# Swapping side chains on a nanobody against a cupin protein

The target is an (S)-ureidoglycine aminohydrolase cupin domain-containing protein from Novispirillaceae.

Target sequence: MSLPIDAVRPIDPAAVPAERFTAAPEKLAAGSGEQAVWNVFSDTTGQFHCGLWEGAVGTLRVAYTENELCVLLSGRIELADEAGAVRAFAAGDAFVIPAGFRGEWRTLEACRKIYAIFESASSSSPAAAAD

Starting nanobody, numbered sequentially: QVQLVESGGGLVQAGGSLRLSCVVSGSTSLIRAMGWYRQAPGKQRELVAAISSAGSTDYVDSVKGRFTISKDNAKKTVYLQMNSLKPEDTADYFCNLEIRTPLNLDVWGQGTQVTVSS

Backbone model:
């Protein structure tokens, strides 16, 4: 069965309402922790999601259980691993953060990105790593 | 903002049952999992049961066969049915919402006390 053209969705902040969050104190190393997401599409298996994200200047502690493709539309960021090694990215850059990465997302200039995330079947277990 | 409101705790005799409820208020499309944690006095918070957005469940060994986690997506509610309760189940029970990347955060409820008398 063929899907209609309306099933093809632009990744556009006008397409869906923003969902806004402030990072919890334990995840926030610096800045306000303000974030917004426009999740445009989630597939029927619940494994694939994509949309738009915005983040304020600051630093978020991150621990990835999903693979994420990031395409920066504006701003500048650094990713730092637990050993403190750093990669920097800016508008126009694209990169993948694989599941299992832990470290910091440092937003140096307020950032907007397109994201796509994929959760493999083996990592979709609800059991979080013990804290 | 997303908030979690727990209910259903209380005092119960050993061997009894309780059903905890956790209602998600606010809007989010990026829930990865919801779950229940507990913390007894002087102990660290531990996972009790979790359910993924796809419906997959996991339990700590000490509650398997006695506790059941379930959800009602229409009511945005997660439940913990607690049967055959034991005094060692006495704790504060906390609801948790795990939000997917790119947000990469958890939301916690305020907790509800469960006390199991011997």
């Amino acid at each position: 069965m063929s899907l209609p053209i309306d099933a093809v969705r632009p990744i556009d902040p006008a397409a869906v309402p923003a969902e806004r969050f402030t990072a919890a104190p334990e995840k926030l190393a610096a800045g306000s922790g303000e974030q917004a997401v426009w999740n445009v599409f989630s597939d029927t298996t619940g494994q694939f999601h994509c949309g738009l994200w915005e983040g304020a200047v600051g630093t978020l502690r991150v621990a990835y259980t999903e693979n994420e493709l990031c395409v920066l539309l504006s701003g500048r960021i650094e990713l730092a691993d637990e050993a403190g090694a750093v990669r920097a990215f800016a508008a126009g850059d694209a990169f993948v953060i694989p599941a299992g990465f832990r470290g910091e997302w440092r937003t140096l200039e307020a950032c907007r990105k397109i994201y796509a995330i994929f959760e493999s079947a083996s990592s979709s277990s609800p059991a979080a790593a013990a804290d | 903002q997303v908030q979690l409101v727990e209910s259903g705790g209380g005092l119960v005799q050993a061997g009894g049952s309780l059903r905890l409820s956790c209602v998600v208020s606010g809007s989010t499309s990026l829930i990865r999992a919801m779950g229940w944690y507990r913390q007894a006095p002087g102990k660290q918070r531990e996972l009790v049961a979790a359910i993924s957005s796809a419906g997959s469940t996991d339990y700590v060994d000490s509650v398997k066969g006695r506790f059941t986690i379930s959800k009602d997506n229409a009511k945005k509610t997660v439940y913990l049915q607690m049967n055959s309760l034991k005094p060692e189940d006495t704790a504060d029970y906390f609801c948790n919402l795990e939000i997917r990347t790119p947000l990469n955060l958890d939301v916690w409820g305020q907790g509800t006390q469960v006390t199991v008398s011997s």

Every structure and outcome here is computed, and nothing rests on a binding measurement.

## 1. Does binding survive the nanobody swaps Arg32 to Met, Arg100 to Gln and Leu103 to Phe intact?

Prediction: No, it weakens, so the starting design remains the running best.

Originally, Arg32 in CDR1 forms a salt bridge with target Glu119, and Arg100 in CDR3 pairs with target Glu66 and Glu119. Leu103 lies against target Phe21, Gln35 and Val37. The variant has no reliable pose, so lost charge pairing and crowding by Phe are only possible explanations.

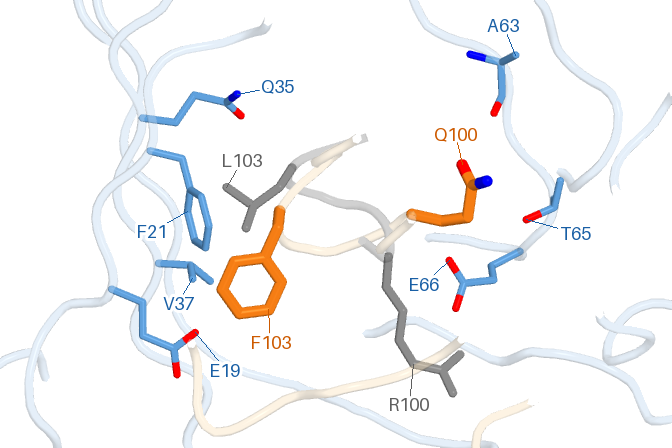
Arg100 to Gln and Leu103 to Phe, overlaid on the earlier pose near target Phe21, Val37 and Glu66, with old side chains gray, new ones orange and target residues blue. Only one of the repeated predictions is pictured each time, with dashes for its possible hydrogen bonds; the discussion ignores those that don't recur across predictions.

## 2. Is the variant with Thr28 to Asn, Ser56 to Pro and Leu103 to Tyr a stronger binder than the running best?

Prediction: No, weaker.

Thr28 in CDR1 had hydrogen-bonded to target Glu19 and touched Phe21, while Ser56 in CDR2 only grazed target Pro126. The new pose is uncertain. Both variants so far put a ring at binder position 103, hinting at limited room, but neither isolates that swap.

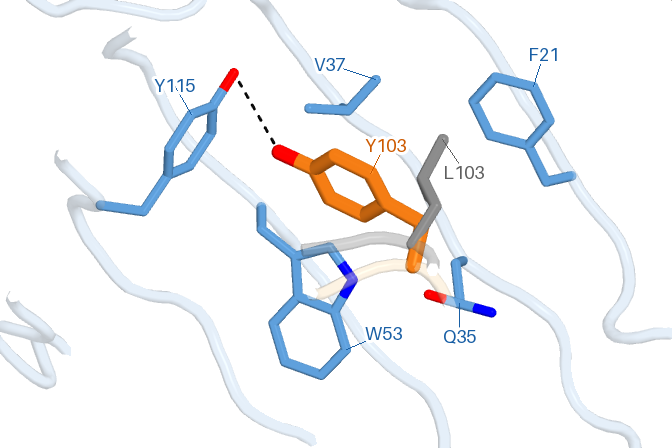
Leu103 to Tyr beside target Phe21, Gln35 and Val37.

## 3. Which way does binding move with Asp58 to Tyr, Arg100 to Tyr and Leu103 to Ile?

Prediction: Upward. Binding improves, and this becomes the running best.

Tyr58 in CDR2 keeps contact with target Ala127 and adds Pro126. Tyr100 gives up the salt bridges but still rests against target His49, Glu66 and Ile117, and hydrogen-bonds to Glu119. Ile103 preserves leucine's contacts. Tyrosine's broad ring and polar tip plausibly suit the mixed surface around binder position 100, though no single swap can take the credit.

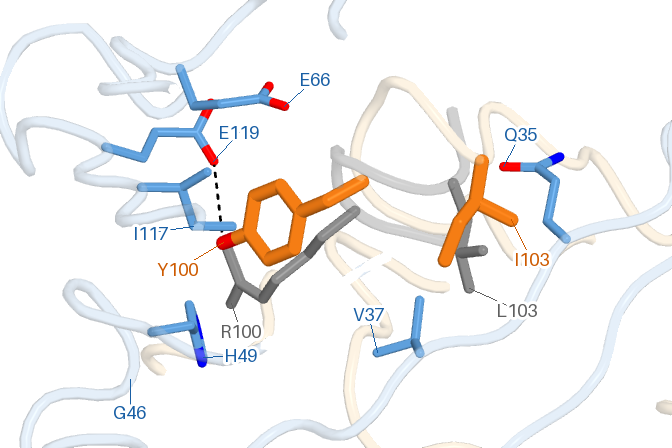
Arg100 to Tyr and Leu103 to Ile, with target Val37, His49, Glu66 and Glu119.

## 4. Do Tyr100 to Leu and Thr101 to Pro undermine what the running best does well?

Prediction: Yes, they undermine it.

No dependable pose emerges, leaving only chemistry to go on. Leucine cannot reproduce Tyr100's hydrogen bond to target Glu119. Proline stiffens the loop and lacks a backbone NH, which may cost the backbone bond that Thr101 makes with target Glu66.

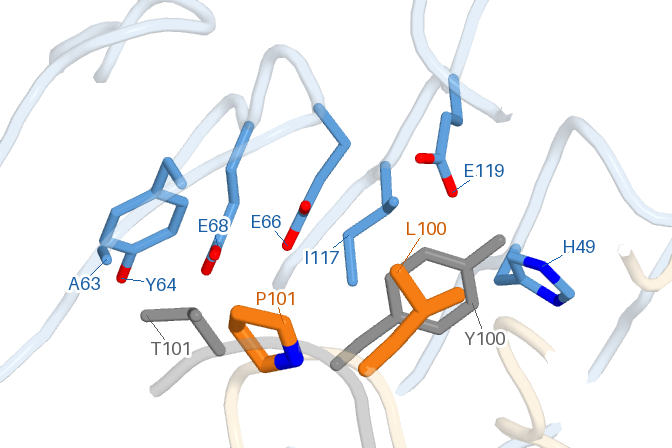
Tyr100 to Leu and Thr101 to Pro near target His49, Tyr64 and Glu66.

## 5. Should I expect Ser53 to Lys, Thr101 to Lys and Asp106 to Tyr to leave binding intact, or change it?

Prediction: Change it, much for the worse.

Beforehand, Ser53 in CDR2 hydrogen-bonds to the backbone of target Gly46, Thr101 nestles against target Val62 and Tyr64, and Asp106 in CDR3 skims target Lys27. Each replacement is larger and may not fit, but the variant's pose is too uncertain to show it.

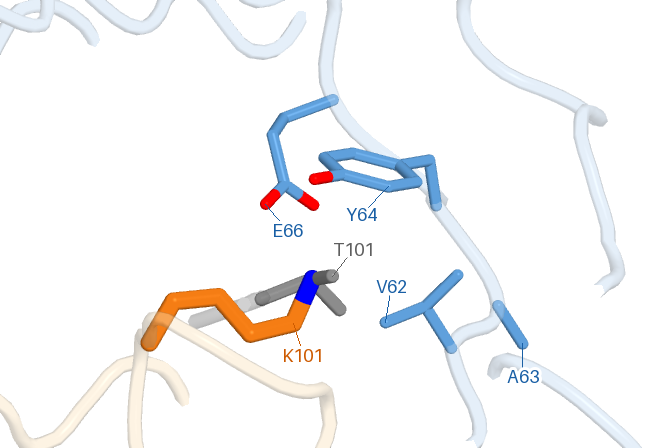
Thr101 to Lys, overlaid on the earlier pose beside target Val62, Ala63, Tyr64 and Glu66.

## 6. Does binding survive Thr101 to Ala and Asp106 to Ser intact?

Prediction: Yes, and it improves. Both swaps join the running best.

Of threonine's contacts, Ala101 retains only the one with target Tyr64, and Ser106 has no lasting partner. Elsewhere, binder Thr28 gains a hydrogen bond to target Glu19. Smaller side chains may let CDR3 settle more comfortably, but the local contacts do not explain the gain.

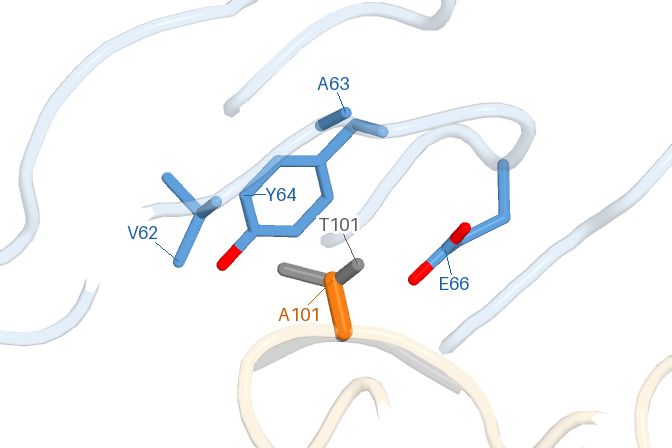
Thr101 to Ala beside target Val62, Tyr64 and Glu66.

## 7. Is the variant with Tyr100 to Arg, Ala101 to Thr and Ile103 to Leu a stronger binder than the running best?

Prediction: No, weaker.

These swaps restore the starting residues. Arg100 regains salt bridges to target Glu66 and Glu119, Thr101 hydrogen-bonds to target Glu66, and Leu103 covers the same patch as isoleucine. Meanwhile, binder Leu30 loses target Tyr115, and binder Ser53 loses target Gly46. Attractive local bonds need not add up to a better interface.

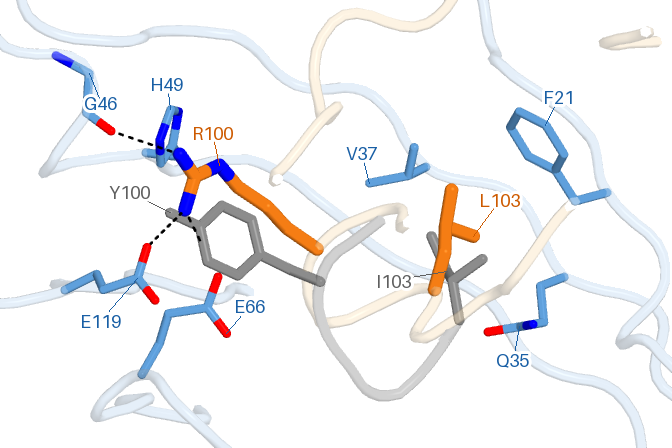
Tyr100 to Arg and Ile103 to Leu, with target Phe21, Val37, Glu66 and Glu119.

## 8. Which way does binding move with Tyr100 to Asn and Ser106 to Met?

Prediction: Downward. Binding deteriorates.

Where tyrosine spanned target His49, Glu66, Ile117 and Glu119, Asn100 only brushes Glu66. Met106 adds just a glancing touch on target Ala24. Asparagine is probably too short for this site, although it is not tested alone.

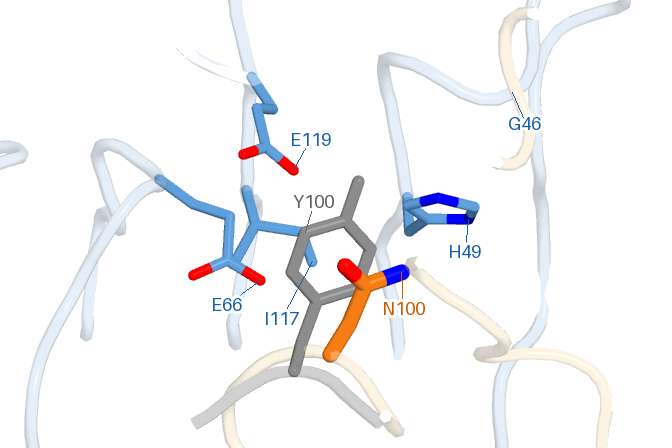
Tyr100 to Asn near target His49, Glu66, Ile117 and Glu119.

## 9. Does Tyr100 to Arg alone undermine what the running best does well?

Prediction: No, it keeps pace. The running best retains Tyr100.

Arginine hydrogen-bonds to target His49 and pairs with Glu66 and Glu119, but lets go of Ile117. Binder Leu30 also loses target His49 and Tyr115. Here, charge pairing seems to offset lost packing, suggesting that the decline in variant 7 involves its other swaps.

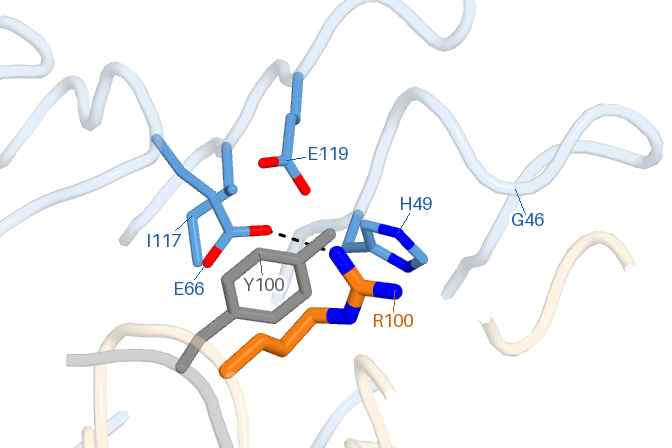
Tyr100 to Arg among target His49, Glu66, Ile117 and Glu119.

## 10. Should I expect Tyr58 to Asp and Ile99 to Ser to leave binding intact, or change it?

Prediction: Change it, for the better. This is the new running best.

Asp58 keeps tyrosine's contact with target Pro126 and adds a hydrogen bond to Ser125, so a ring appears unnecessary here. In CDR3, Ser99 gives up isoleucine's contact with target Phe21, and Tyr100 loses its bond to target Glu119. The new hydrogen bond may help, but the contacts explain the gain only partly.

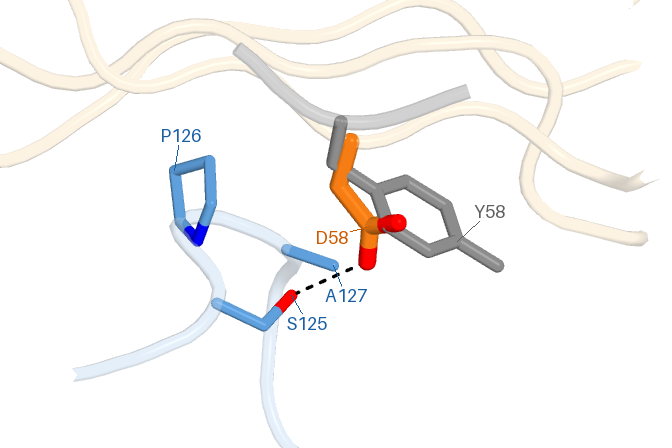
Tyr58 to Asp beside target Ser125, Pro126 and Ala127.

## 11. Does binding survive Leu30 to Ser, Asp58 to Glu and Pro102 to Lys intact?

Prediction: No, it weakens.

Leu30 in CDR1 fills a patch formed by target Val37, Asn39, His49 and Tyr115, which serine largely vacates. Glu58 matches aspartate's contacts. In CDR3, Pro102 touches target Trp53 and bonds through its backbone to Gln35, whereas Lys102 makes its backbone bond to target Trp53 and lies along Tyr115 and Ile117. Losing leucine's hydrophobic bulk is the likeliest cost.

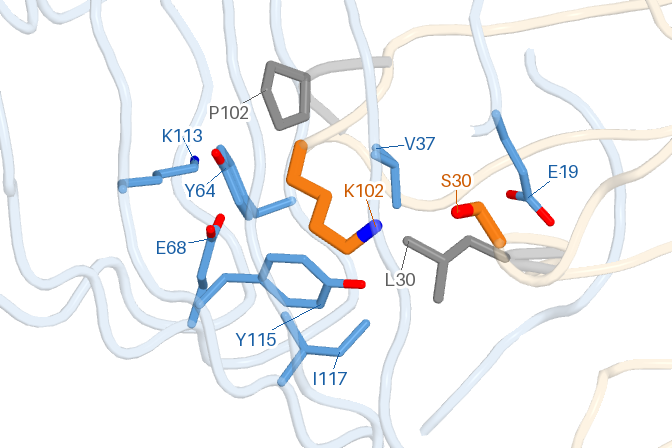
Pro102 to Lys and Leu30 to Ser, with target Val37, Tyr115 and Ile117.

## 12. Is the variant with Ser27 to Gly, Ser53 to Asp and Ile103 to Tyr a stronger binder than the running best?

Prediction: No, weaker.

Gly27 in CDR1 loosens its contact with target Glu19, and Asp53 drops the bond to target Gly46. Tyr103 keeps target Phe21 and Val37 and hydrogen-bonds to Glu19, but loses the backbone bond to Gln35. Binder Ser29 also loses its bonds to target Glu19, so the ring may be intruding on CDR1's foothold.

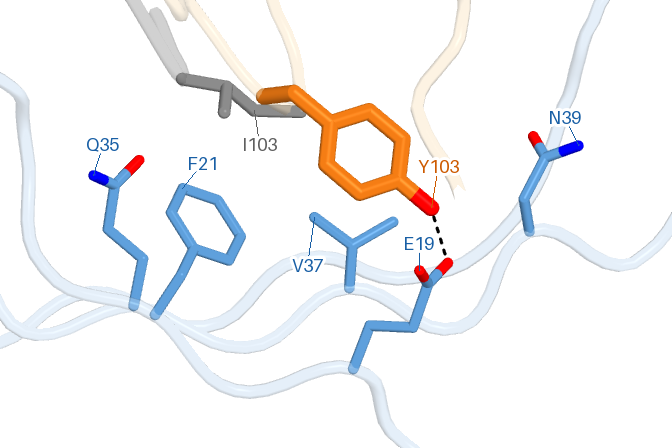
Ile103 to Tyr among target Glu19, Phe21, Gln35 and Val37.

## 13. Which way does binding move with Asn96 to Ala and Ile103 to Glu?

Prediction: Downward. Binding deteriorates.

Binder position 96, in CDR3, scarcely meets target Ala128 with either residue. Glu103 keeps target Phe21 but loses Val37 and the backbone bond to Gln35. A negative charge probably sits poorly on this greasy patch, close to target Glu19.

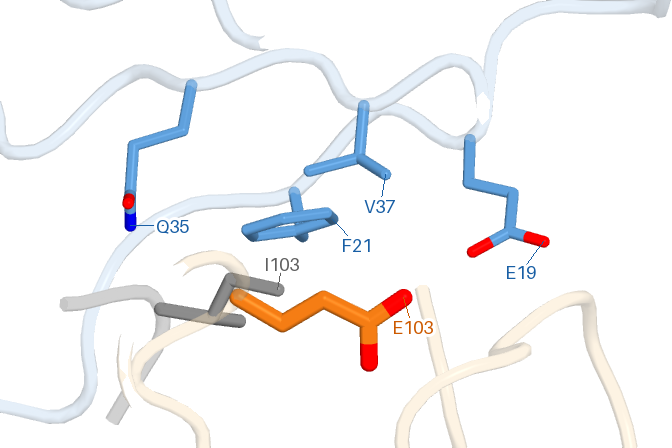
Ile103 to Glu near target Glu19, Phe21 and Val37.

## 14. Does Tyr100 to Arg undermine what the running best, now with Asp58 and Ser99, does well?

Prediction: Yes, it undermines it severely.

As in variant 9, arginine gains salt bridges to target Glu66 and Glu119 and gives up Ile117. This time it also bonds to the backbone of target Gly46, while binder Ser53 loses that partner and binder Ala54 and Ser56 lose target Ala121. Arginine may unseat CDR2 in this background, which would explain how a previously neutral swap becomes costly.

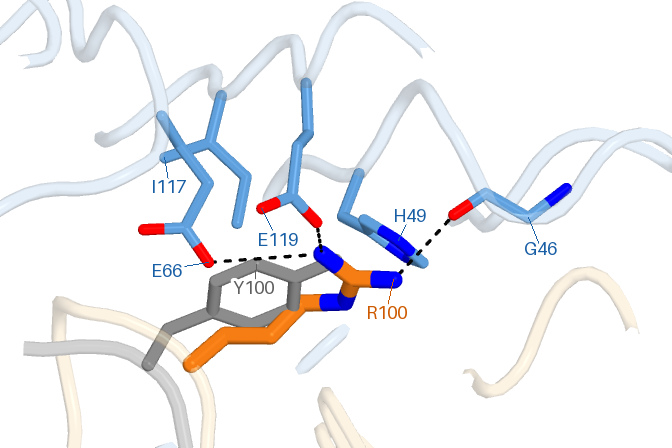
Tyr100 to Arg among target Gly46, His49, Glu66, Ile117 and Glu119.

## 15. Should I expect Pro102 to Gln to leave binding intact, or change it?

Prediction: Change it, for the better. The swap is carried forward.

Gln102 loses proline's backbone bond to target Gln35 but keeps Trp53. It also reaches target Trp105 and Lys113, and hydrogen-bonds to Tyr64 and Lys113. The gain belongs to this lone swap, probably because glutamine's length and neutral amide suit a pocket with aromatic walls and polar partners.

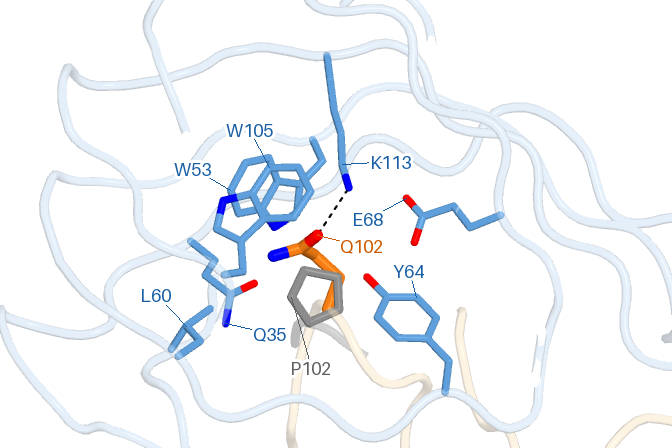
Pro102 to Gln among target Trp53, Tyr64, Trp105 and Lys113.

## What this target wants from a binder

Variant 15 is the overall best, with a confidently modelled interface and far better predicted binding than the start. Its net swaps are Ile99 to Ser, Arg100 to Tyr, Thr101 to Ala, Pro102 to Gln, Leu103 to Ile and Asp106 to Ser.

Final sequence: QVQLVESGGGLVQAGGSLRLSCVVSGSTSLIRAMGWYRQAPGKQRELVAAISSAGSTDYVDSVKGRFTISKDNAKKTVYLQMNSLKPEDTADYFCNLESYAQINLSVWGQGTQVTVSS

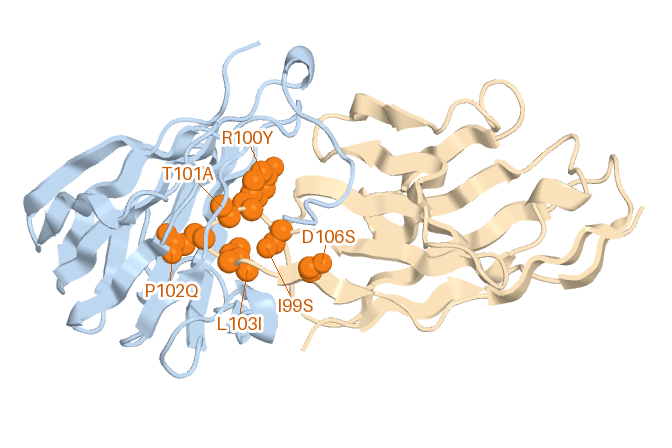
The whole final complex, with the target pale blue, the binder pale orange and side chains that differ from the start as orange spheres.

The predictions favor an interface centered on CDR3. Single swaps support Tyr100, against target His49, Glu66 and Ile117, and Gln102, reaching toward target Tyr64 and Lys113. Grouped swaps suggest a small residue at binder position 101, beside target Tyr64, and an aliphatic one at 103, over target Phe21 and Val37.

Around that core, they favor keeping hydrophobic Leu30 against target His49 and Tyr115, with small hydrogen-bonding residues nearby: Ser29 for target Glu19 and Ser53 for target Gly46.

They lean against rings or negative charge at binder position 103, proline or lysine at 101, and shorter side chains at 30 or 100, though all of these come with other swaps. Arginine at 100 deserves particular caution: despite its salt bridges, its predicted effect alone ranges from neutral to far worse.